User: The target is a DUF721 domain-containing protein from Flavobacteriales, possibly just one domain of it.

Target sequence: MSKRNSNQTTLKEAIDRLLQAYKLKGKMQELDIVSSWEQIMGRTIAKRTKDLYIKDKVLVVKLDSSVLREELQMGKSKIIELINQHAGEEVVNEIILK

Starting nanobody, numbered sequentially like the target: EVQLVESGGGLVQPGGSLRLSCAASGFLFSLNAMSWVRQAPGKGLEWVSYISFTGNTKNYADSVKGRFTISRDNSKNTLYLQMNSLRAEDTASYYCARTDDSGRSYDVWGQGTLVTVSS

A model of the two together, with the target as the first chain:
């Protein structure tokens, strides 16, 4: 009689562990960005930031000021540079301003 | 890694001039207002000048109006203070500081550069 259940359980456990690790890493990156956002951007921009998260190396920033949105739009490449310099690795390669 | 580094201080005679520089790194300098603040030996901090992030709004303490000029070069991430007609009472450590749009709160400071005005 074959013990095929243990092979399926082990593979499912390995897949679940990988998915859990990726999910946890993504959460940690979001927390790191949030904790560093005011330091990198300054208090005025941080105060106007309603939401901030990373998905697939895209930083999504929700601002409550259209003037700041336009100013940040013109400086996206510098912002990406500052974030990645602060992180010490490429964590962002694109910004969406909402 | 956010840094402000002042330079250009030194010993100068009354009536002389100095130009201070402040090199910024690690933050978005071009969208942050900046100020110069000074501290005379044994005294409290005194606000000197403010410049908006565009450079279009500049303000000065009454004690330095007409003698000091604040400016910025956003392409070089650098803030400047041109100090003319220096007096003994201008002797102080000069700090550049990142401020908000109110100009009344400072969250990043440099290490300071000493200006001594003496015969």
């Amino acid at each position: 009689m074959s013990k095929r259940n243990s092979n399926q359980t082990t593979l499912k456990e390995a897949i679940d562990r990988l998915l859990q690790a990726y999910k946890l890493k993504g959460k940690m990156q979001e927390l790191d960005i949030v904790s560093s956002w005011e330091q990198i951007m300054g208090r005025t921009i941080a105060k106007r930031t309603k939401d901030l998260y990373i998905k697939d190396k895209v930083l999504v920033v929700k601002l409550d000021s259209s003037v700041l949105r336009e100013e940040l739009q013109m400086g996206k490449s510098k912002i990406i540079e500052l974030i990645n310099q602060h992180a010490g690795e490429e964590v962002v390669n694109e910004i969406i301003l909402k | 890694e956010v840094q402000l580094v002042e330079s250009g201080g030194g010993l100068v005679q009354p009536g002389g001039s100095l130009r201070l520089s402040c090199a910024a790194s690690g933050f978005l300098f071009s969208l942050n207002a900046m100020s110069w603040v000074r501290q005379a030996p044994g005294k409290g901090l005194e606000w000197v000048s403010y410049i908006s992030f565009t450079g279009n709004t500049k303000n000065y303490a009454d004690s330095v109006k007409g003698r000091f000029t604040i400016s910025r070069d956003n392409s070089k991430n650098t803030l400047y203070l041109q100090m003319n007609s220096l007096r003994a009472e201008d002797t102080a450590s000069y700090y550049c500081a990142r401020t908000d749009d109110s100009g009344r709160s400072y969250d990043v400071w440099g290490q300071g550069t000493l200006v001594t005005v003496s015969s």

Advisor: All structures and binding effects here are computed predictions, not experimental measurements.

User: What does L28Y+S102D do?

Advisor: This mutant ranks higher and becomes the incumbent. In CDR1, Tyr28 keeps leucine's backbone hydrogen bond to target Ile40 and its packing against Met41, Ile79 and Leu82, and also reaches Lys78. The larger ring plausibly covers this mostly hydrophobic patch better. Binder position 102 makes no steady contact before or after, though neither swap is tested alone.

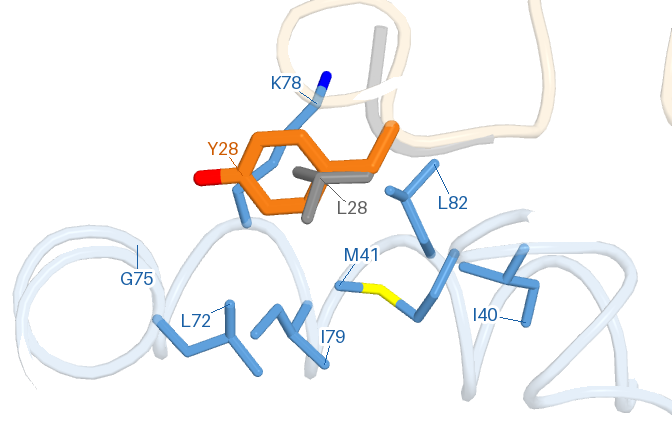
L28Y near target Ile40, Met41, Lys78, Ile79 and Leu82, with the old side chain gray, the new one orange and target residues blue. Only one of the repeated predictions is pictured each time, with dashes for its possible hydrogen bonds; the discussion ignores those that don't recur across predictions.

User: What about L31F+K58I+G103R?

Advisor: Predicted affinity decreases sharply. Leu31 in CDR1 only grazes target Met41 and Leu72, whereas Phe31 rests against Ile45, Leu68, Glu71 and Leu72. Binder positions 58 and 103 stay out of steady contact. Binder Asp101 loses its packing on target Thr44, but the contacts hardly explain such a drop.

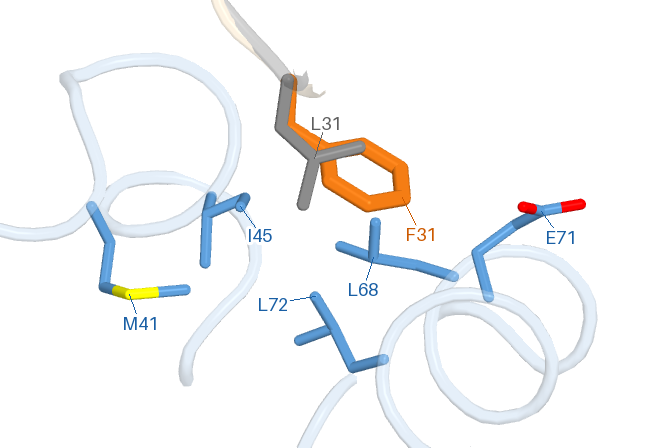
L31F beside target Ile45, Leu68, Glu71 and Leu72.

User: And Y28Q+S105K+D107K?

Advisor: It ranks far lower, with no reliable binding pose. In the incumbent's CDR3, Ser105 hydrogen-bonds to target Arg43 and Asp107 forms a salt bridge with it. Two lysines could repel that arginine, while glutamine gives up Tyr28's aromatic surface.

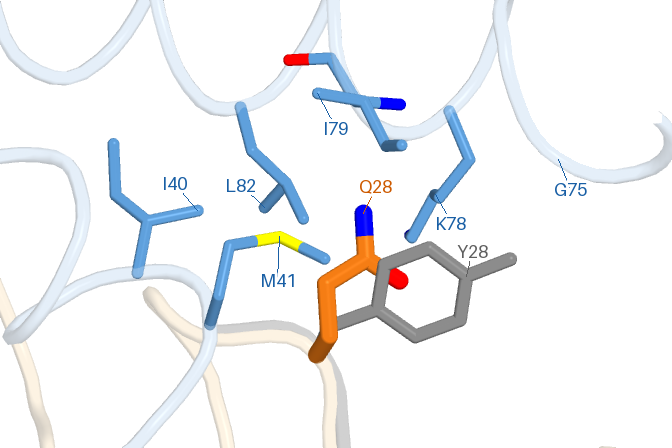
Y28Q overlaid on the incumbent's pose, near target Met41, Lys78, Ile79 and Leu82.

User: How does Y28L+K58I+D102G fare?

Advisor: It is expected to reduce affinity. Binder Leu28 holds on to target Ile40, Met41 and Leu82 but loses Lys78 and Ile79. The other swaps have no stable contacts, so the smaller side chain at 28 is a plausible cause.

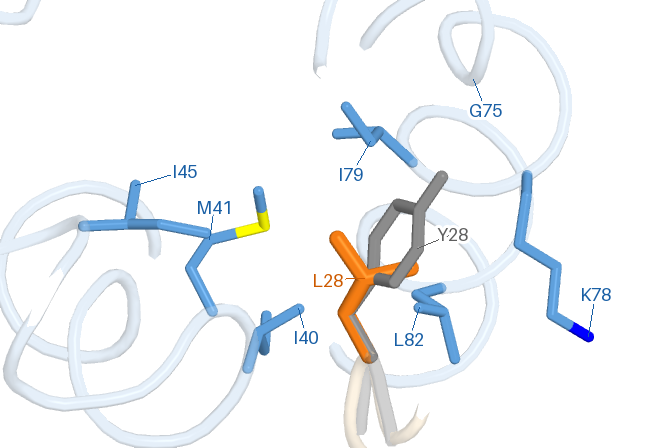
Y28L beside target Met41, Lys78, Ile79 and Leu82.

User: What happens with L31F+G103R?

Advisor: The pair is computed to be strongly unfavorable, so the earlier loss does not require K58I. Binder Phe31 again meets target Ile45, Leu68, Glu71 and Leu72, Arg103 finds no steady partner, and binder Asp100 gains a salt bridge to target Arg43. These added contacts leave the result unexplained.

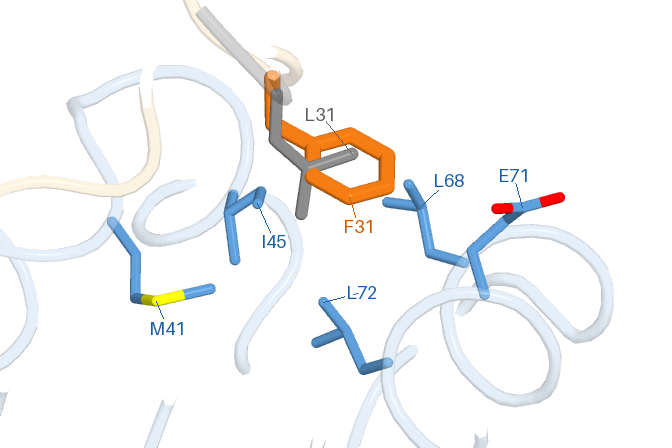
L31F among target Met41, Ile45, Leu68, Glu71 and Leu72.

User: What of N32Q+D100A+S105Q?

Advisor: This mutant ranks much lower and yields no trustworthy pose. Binder Asn32 normally hydrogen-bonds to the backbone of target Met41, and Ser105 to Arg43. Longer glutamines may not fit those bonds, and alanine removes a negative charge near target Lys47.

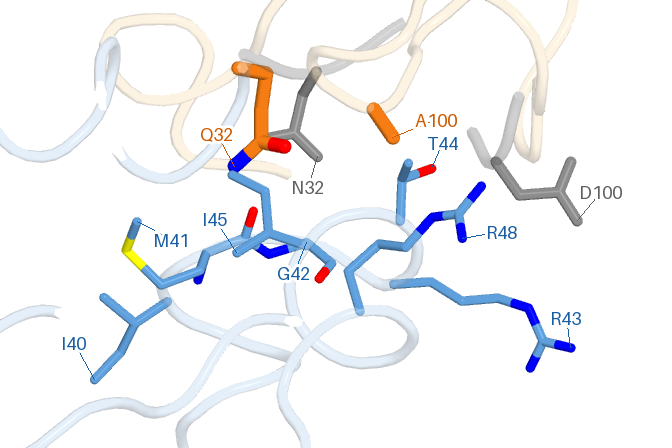
N32Q and D100A near target Met41, Arg43, Thr44 and Ile45.

User: How about L31F+F53S+G103R?

Advisor: Predicted affinity increases, making this the incumbent. Binder Phe31 now lies against target Met41, Ile45, Glu71 and Leu72, without Leu68. Binder Asp100 gains a salt bridge to target Lys47, although Arg103 sits near the like charges of Arg43 and Lys47.

Only F53S separates this from the unfavorable L31F+G103R, so it makes the difference in this setting. Neither residue at this CDR2 position steadily touches the target. Perhaps the small serine leaves room for Phe31 to settle differently.

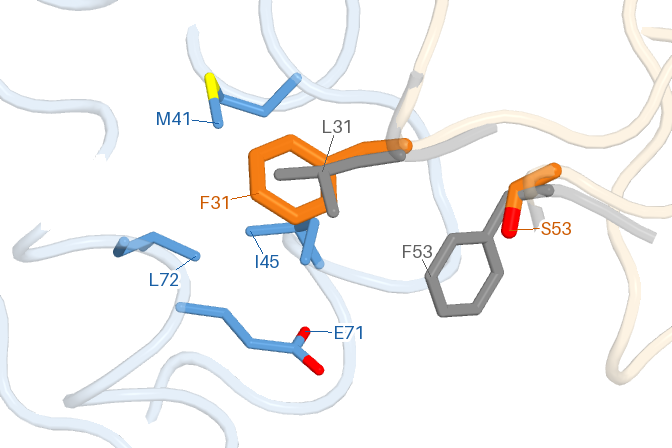
L31F and F53S with target Met41, Ile45, Glu71 and Leu72.

User: What does Y28H+D100E+S105D do?

Advisor: It is predicted to be very harmful. Binder His28, smaller than tyrosine, loses target Lys78 and Ile79. Glu100 keeps the salt bridge to target Lys47 but drops Arg43. Asp105 turns serine's hydrogen bond with Arg43 into a salt bridge, which apparently cannot compensate.

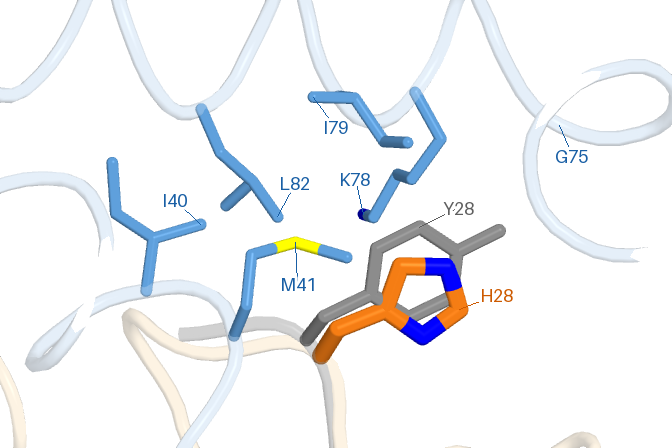
Y28H near target Met41, Lys78, Ile79 and Leu82.

User: And Y28L+T99S+D102E?

Advisor: The mutant ranks far below the incumbent. Binder Leu28 again misses target Lys78 and Ile79, and Phe31 slips off Met41, suggesting poorer CDR1 packing. Binder position 99 has no steady contact either way, and Glu102 loses aspartate's faint touch on target Lys47.

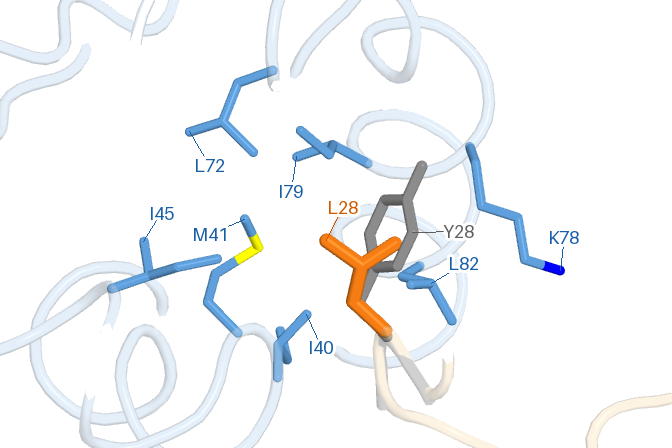
Y28L alongside target Met41, Lys78, Ile79 and Leu82.

User: What comes of D102L+D107G?

Advisor: Predicted affinity falls steeply, and no dependable pose emerges. Binder Asp102 only brushes target Lys47, but Asp107 packs and forms a salt bridge with Arg43. Losing that bridge seems the likelier cause, even though glycine removes a like charge near target Glu38.

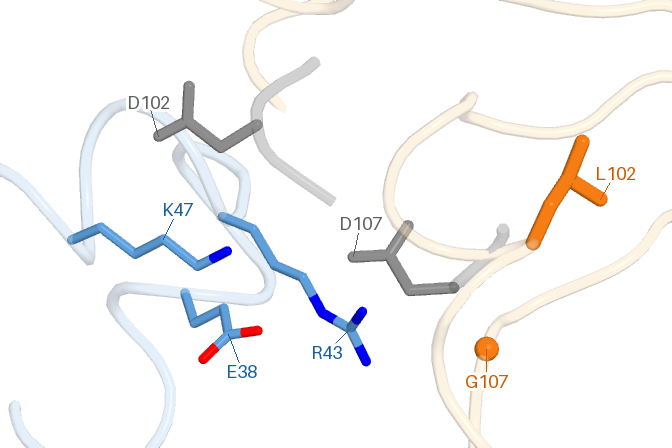
D107G and D102L overlaid on the incumbent's pose, with target Glu38, Arg43 and Lys47.

User: How does N32Y+R98Y compare?

Advisor: It is computed to be highly unfavorable, with its placement uncertain. Binder Arg98 ordinarily hydrogen-bonds to the backbone of target Glu38 and Gln39, and Asn32 to that of Met41. Bulky tyrosines probably cannot reproduce these bonds near the end of the target's helix.

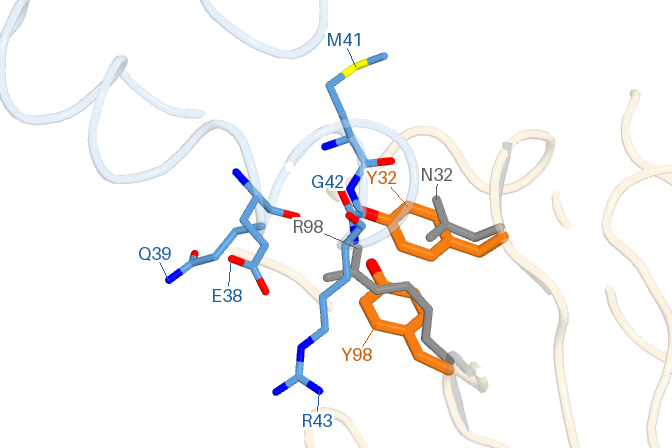
N32Y and R98Y overlaid on the incumbent's pose, near target Glu38, Gln39 and Met41.

User: What about Y28I+F31N+D102S?

Advisor: It ranks much lower and lacks a convincing pose. The swaps remove both binder rings covering the target's hydrophobic patch, plus Asp102's slight contact with target Lys47. Polar asparagine looks poorly suited to target Met41, Ile45 and Leu72.

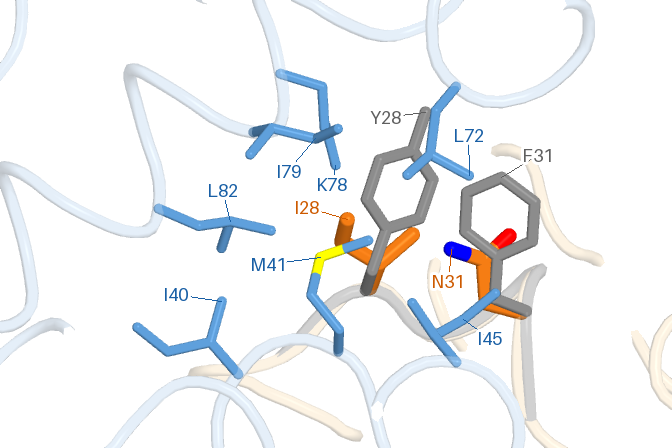
Y28I and F31N overlaid on the incumbent's pose, near target Met41, Ile45, Leu72 and Ile79.

User: And T57R+D100E?

Advisor: This is predicted to be harmless, ranking about level, so the incumbent stays. Binder position 57 remains out of steady contact. Glu100 keeps the salt bridge to target Lys47 and still packs against Arg43, but loses that second bridge. This suggests the drop with Y28H+D100E+S105D owes more to its other swaps.

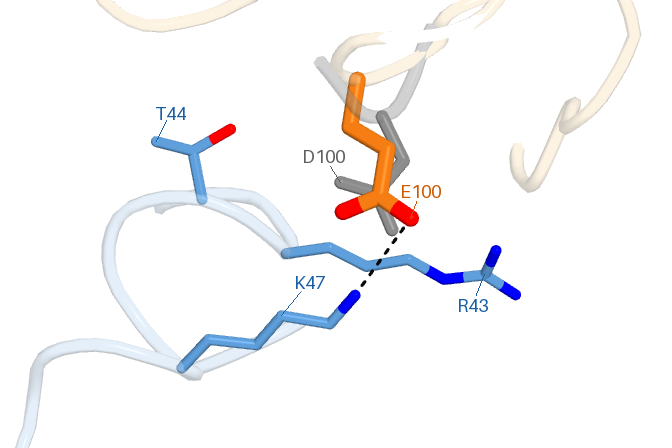
D100E beside target Arg43, Thr44 and Lys47.

User: What does Y28L+S53Y do?

Advisor: It is expected to reduce affinity greatly. Binder Leu28 loses target Lys78, Tyr53 merely skims Glu71, and Phe31 trades Met41 for Leu68. That echoes the mutants pairing Phe31 with Phe53, but the shift also occurs with Leu28 and Ser53, so Tyr53 cannot be singled out.

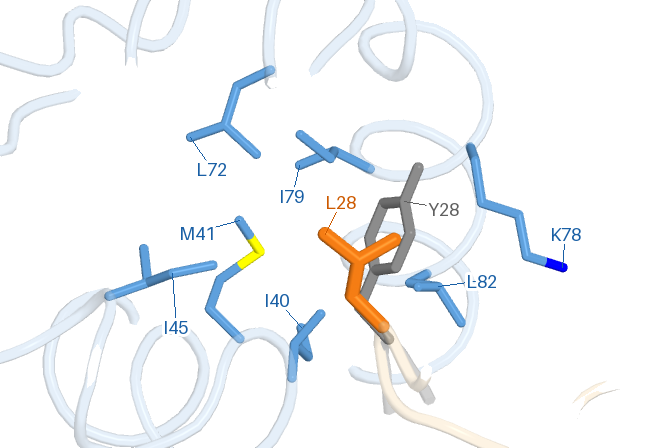
Y28L with target Met41, Lys78, Ile79 and Leu82.

User: What happens with R98S+D107E?

Advisor: The pair ranks far lower, without a credible pose. Serine is probably too short for binder Arg98's bonds to the backbone of target Glu38 and Gln39. Glu107 keeps the negative charge, but its length may disturb the bridge to target Arg43.

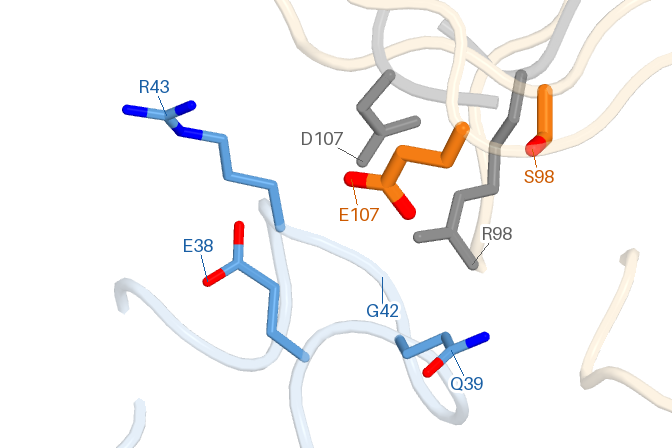
D107E and R98S near target Glu38, Gln39 and Arg43.

User: How does Y28L+D100G+R103G fare?

Advisor: Predicted affinity decreases substantially. Binder Leu28 loses target Lys78 and Ile79, Phe31 moves from Met41 to Leu68, and Gly100 forfeits the salt bridges to Arg43 and Lys47. Removing Arg103's like charge and gaining a bridge from binder Asp101 to target Lys47 apparently do not offset this.

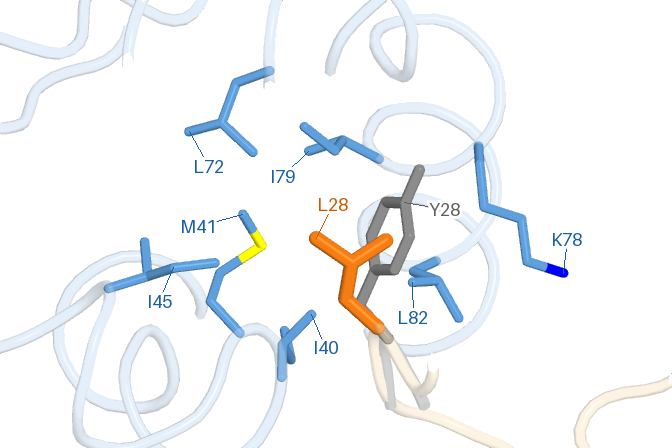
Y28L near target Ile40, Met41, Lys78, Ile79 and Leu82.

User: Which design is best overall, and what does this target want?

Advisor: The incumbent, carrying L28Y+L31F+F53S+S102D+G103R, ranks far higher than the start, with a moderately confident predicted interface.

Final sequence: EVQLVESGGGLVQPGGSLRLSCAASGFYFSFNAMSWVRQAPGKGLEWVSYISSTGNTKNYADSVKGRFTISRDNSKNTLYLQMNSLRAEDTASYYCARTDDDRRSYDVWGQGTLVTVSS

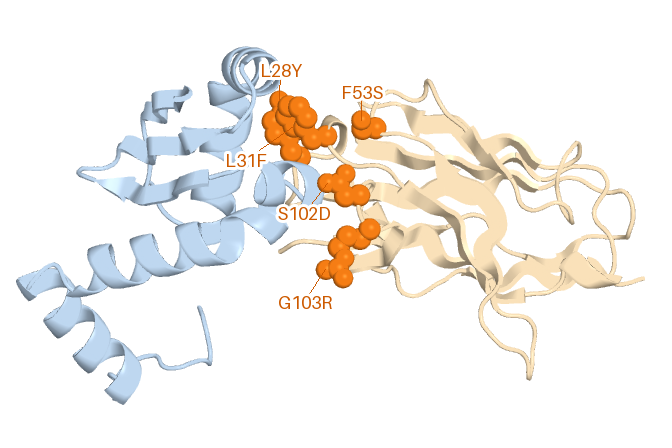
The final complex, with the target pale blue, the binder pale orange and side chains that differ from the start as orange spheres.

The predictions favor aromatic CDR1 residues on the target's hydrophobic helical surface: Tyr28 against Met41, Lys78, Ile79 and Leu82, and Phe31 against Met41, Ile45, Glu71 and Leu72. Phe31, tested only alongside Arg103, is favored only with the small Ser53. Binder Val2 and Phe27, never varied, rest on target Gln39 and Ile40.

They also favor keeping binder Asn32 and Arg98 for hydrogen bonds to the target's backbone, an acidic residue at 100 for target Lys47, and Ser105 and Asp107 for target Arg43.

The changes to avoid are shrinking Tyr28, pairing Phe31 with an aromatic residue at 53, and stripping those CDR3 acids or placing lysines at 105 and 107. Since every mutant combines swaps, most of these preferences are inferences.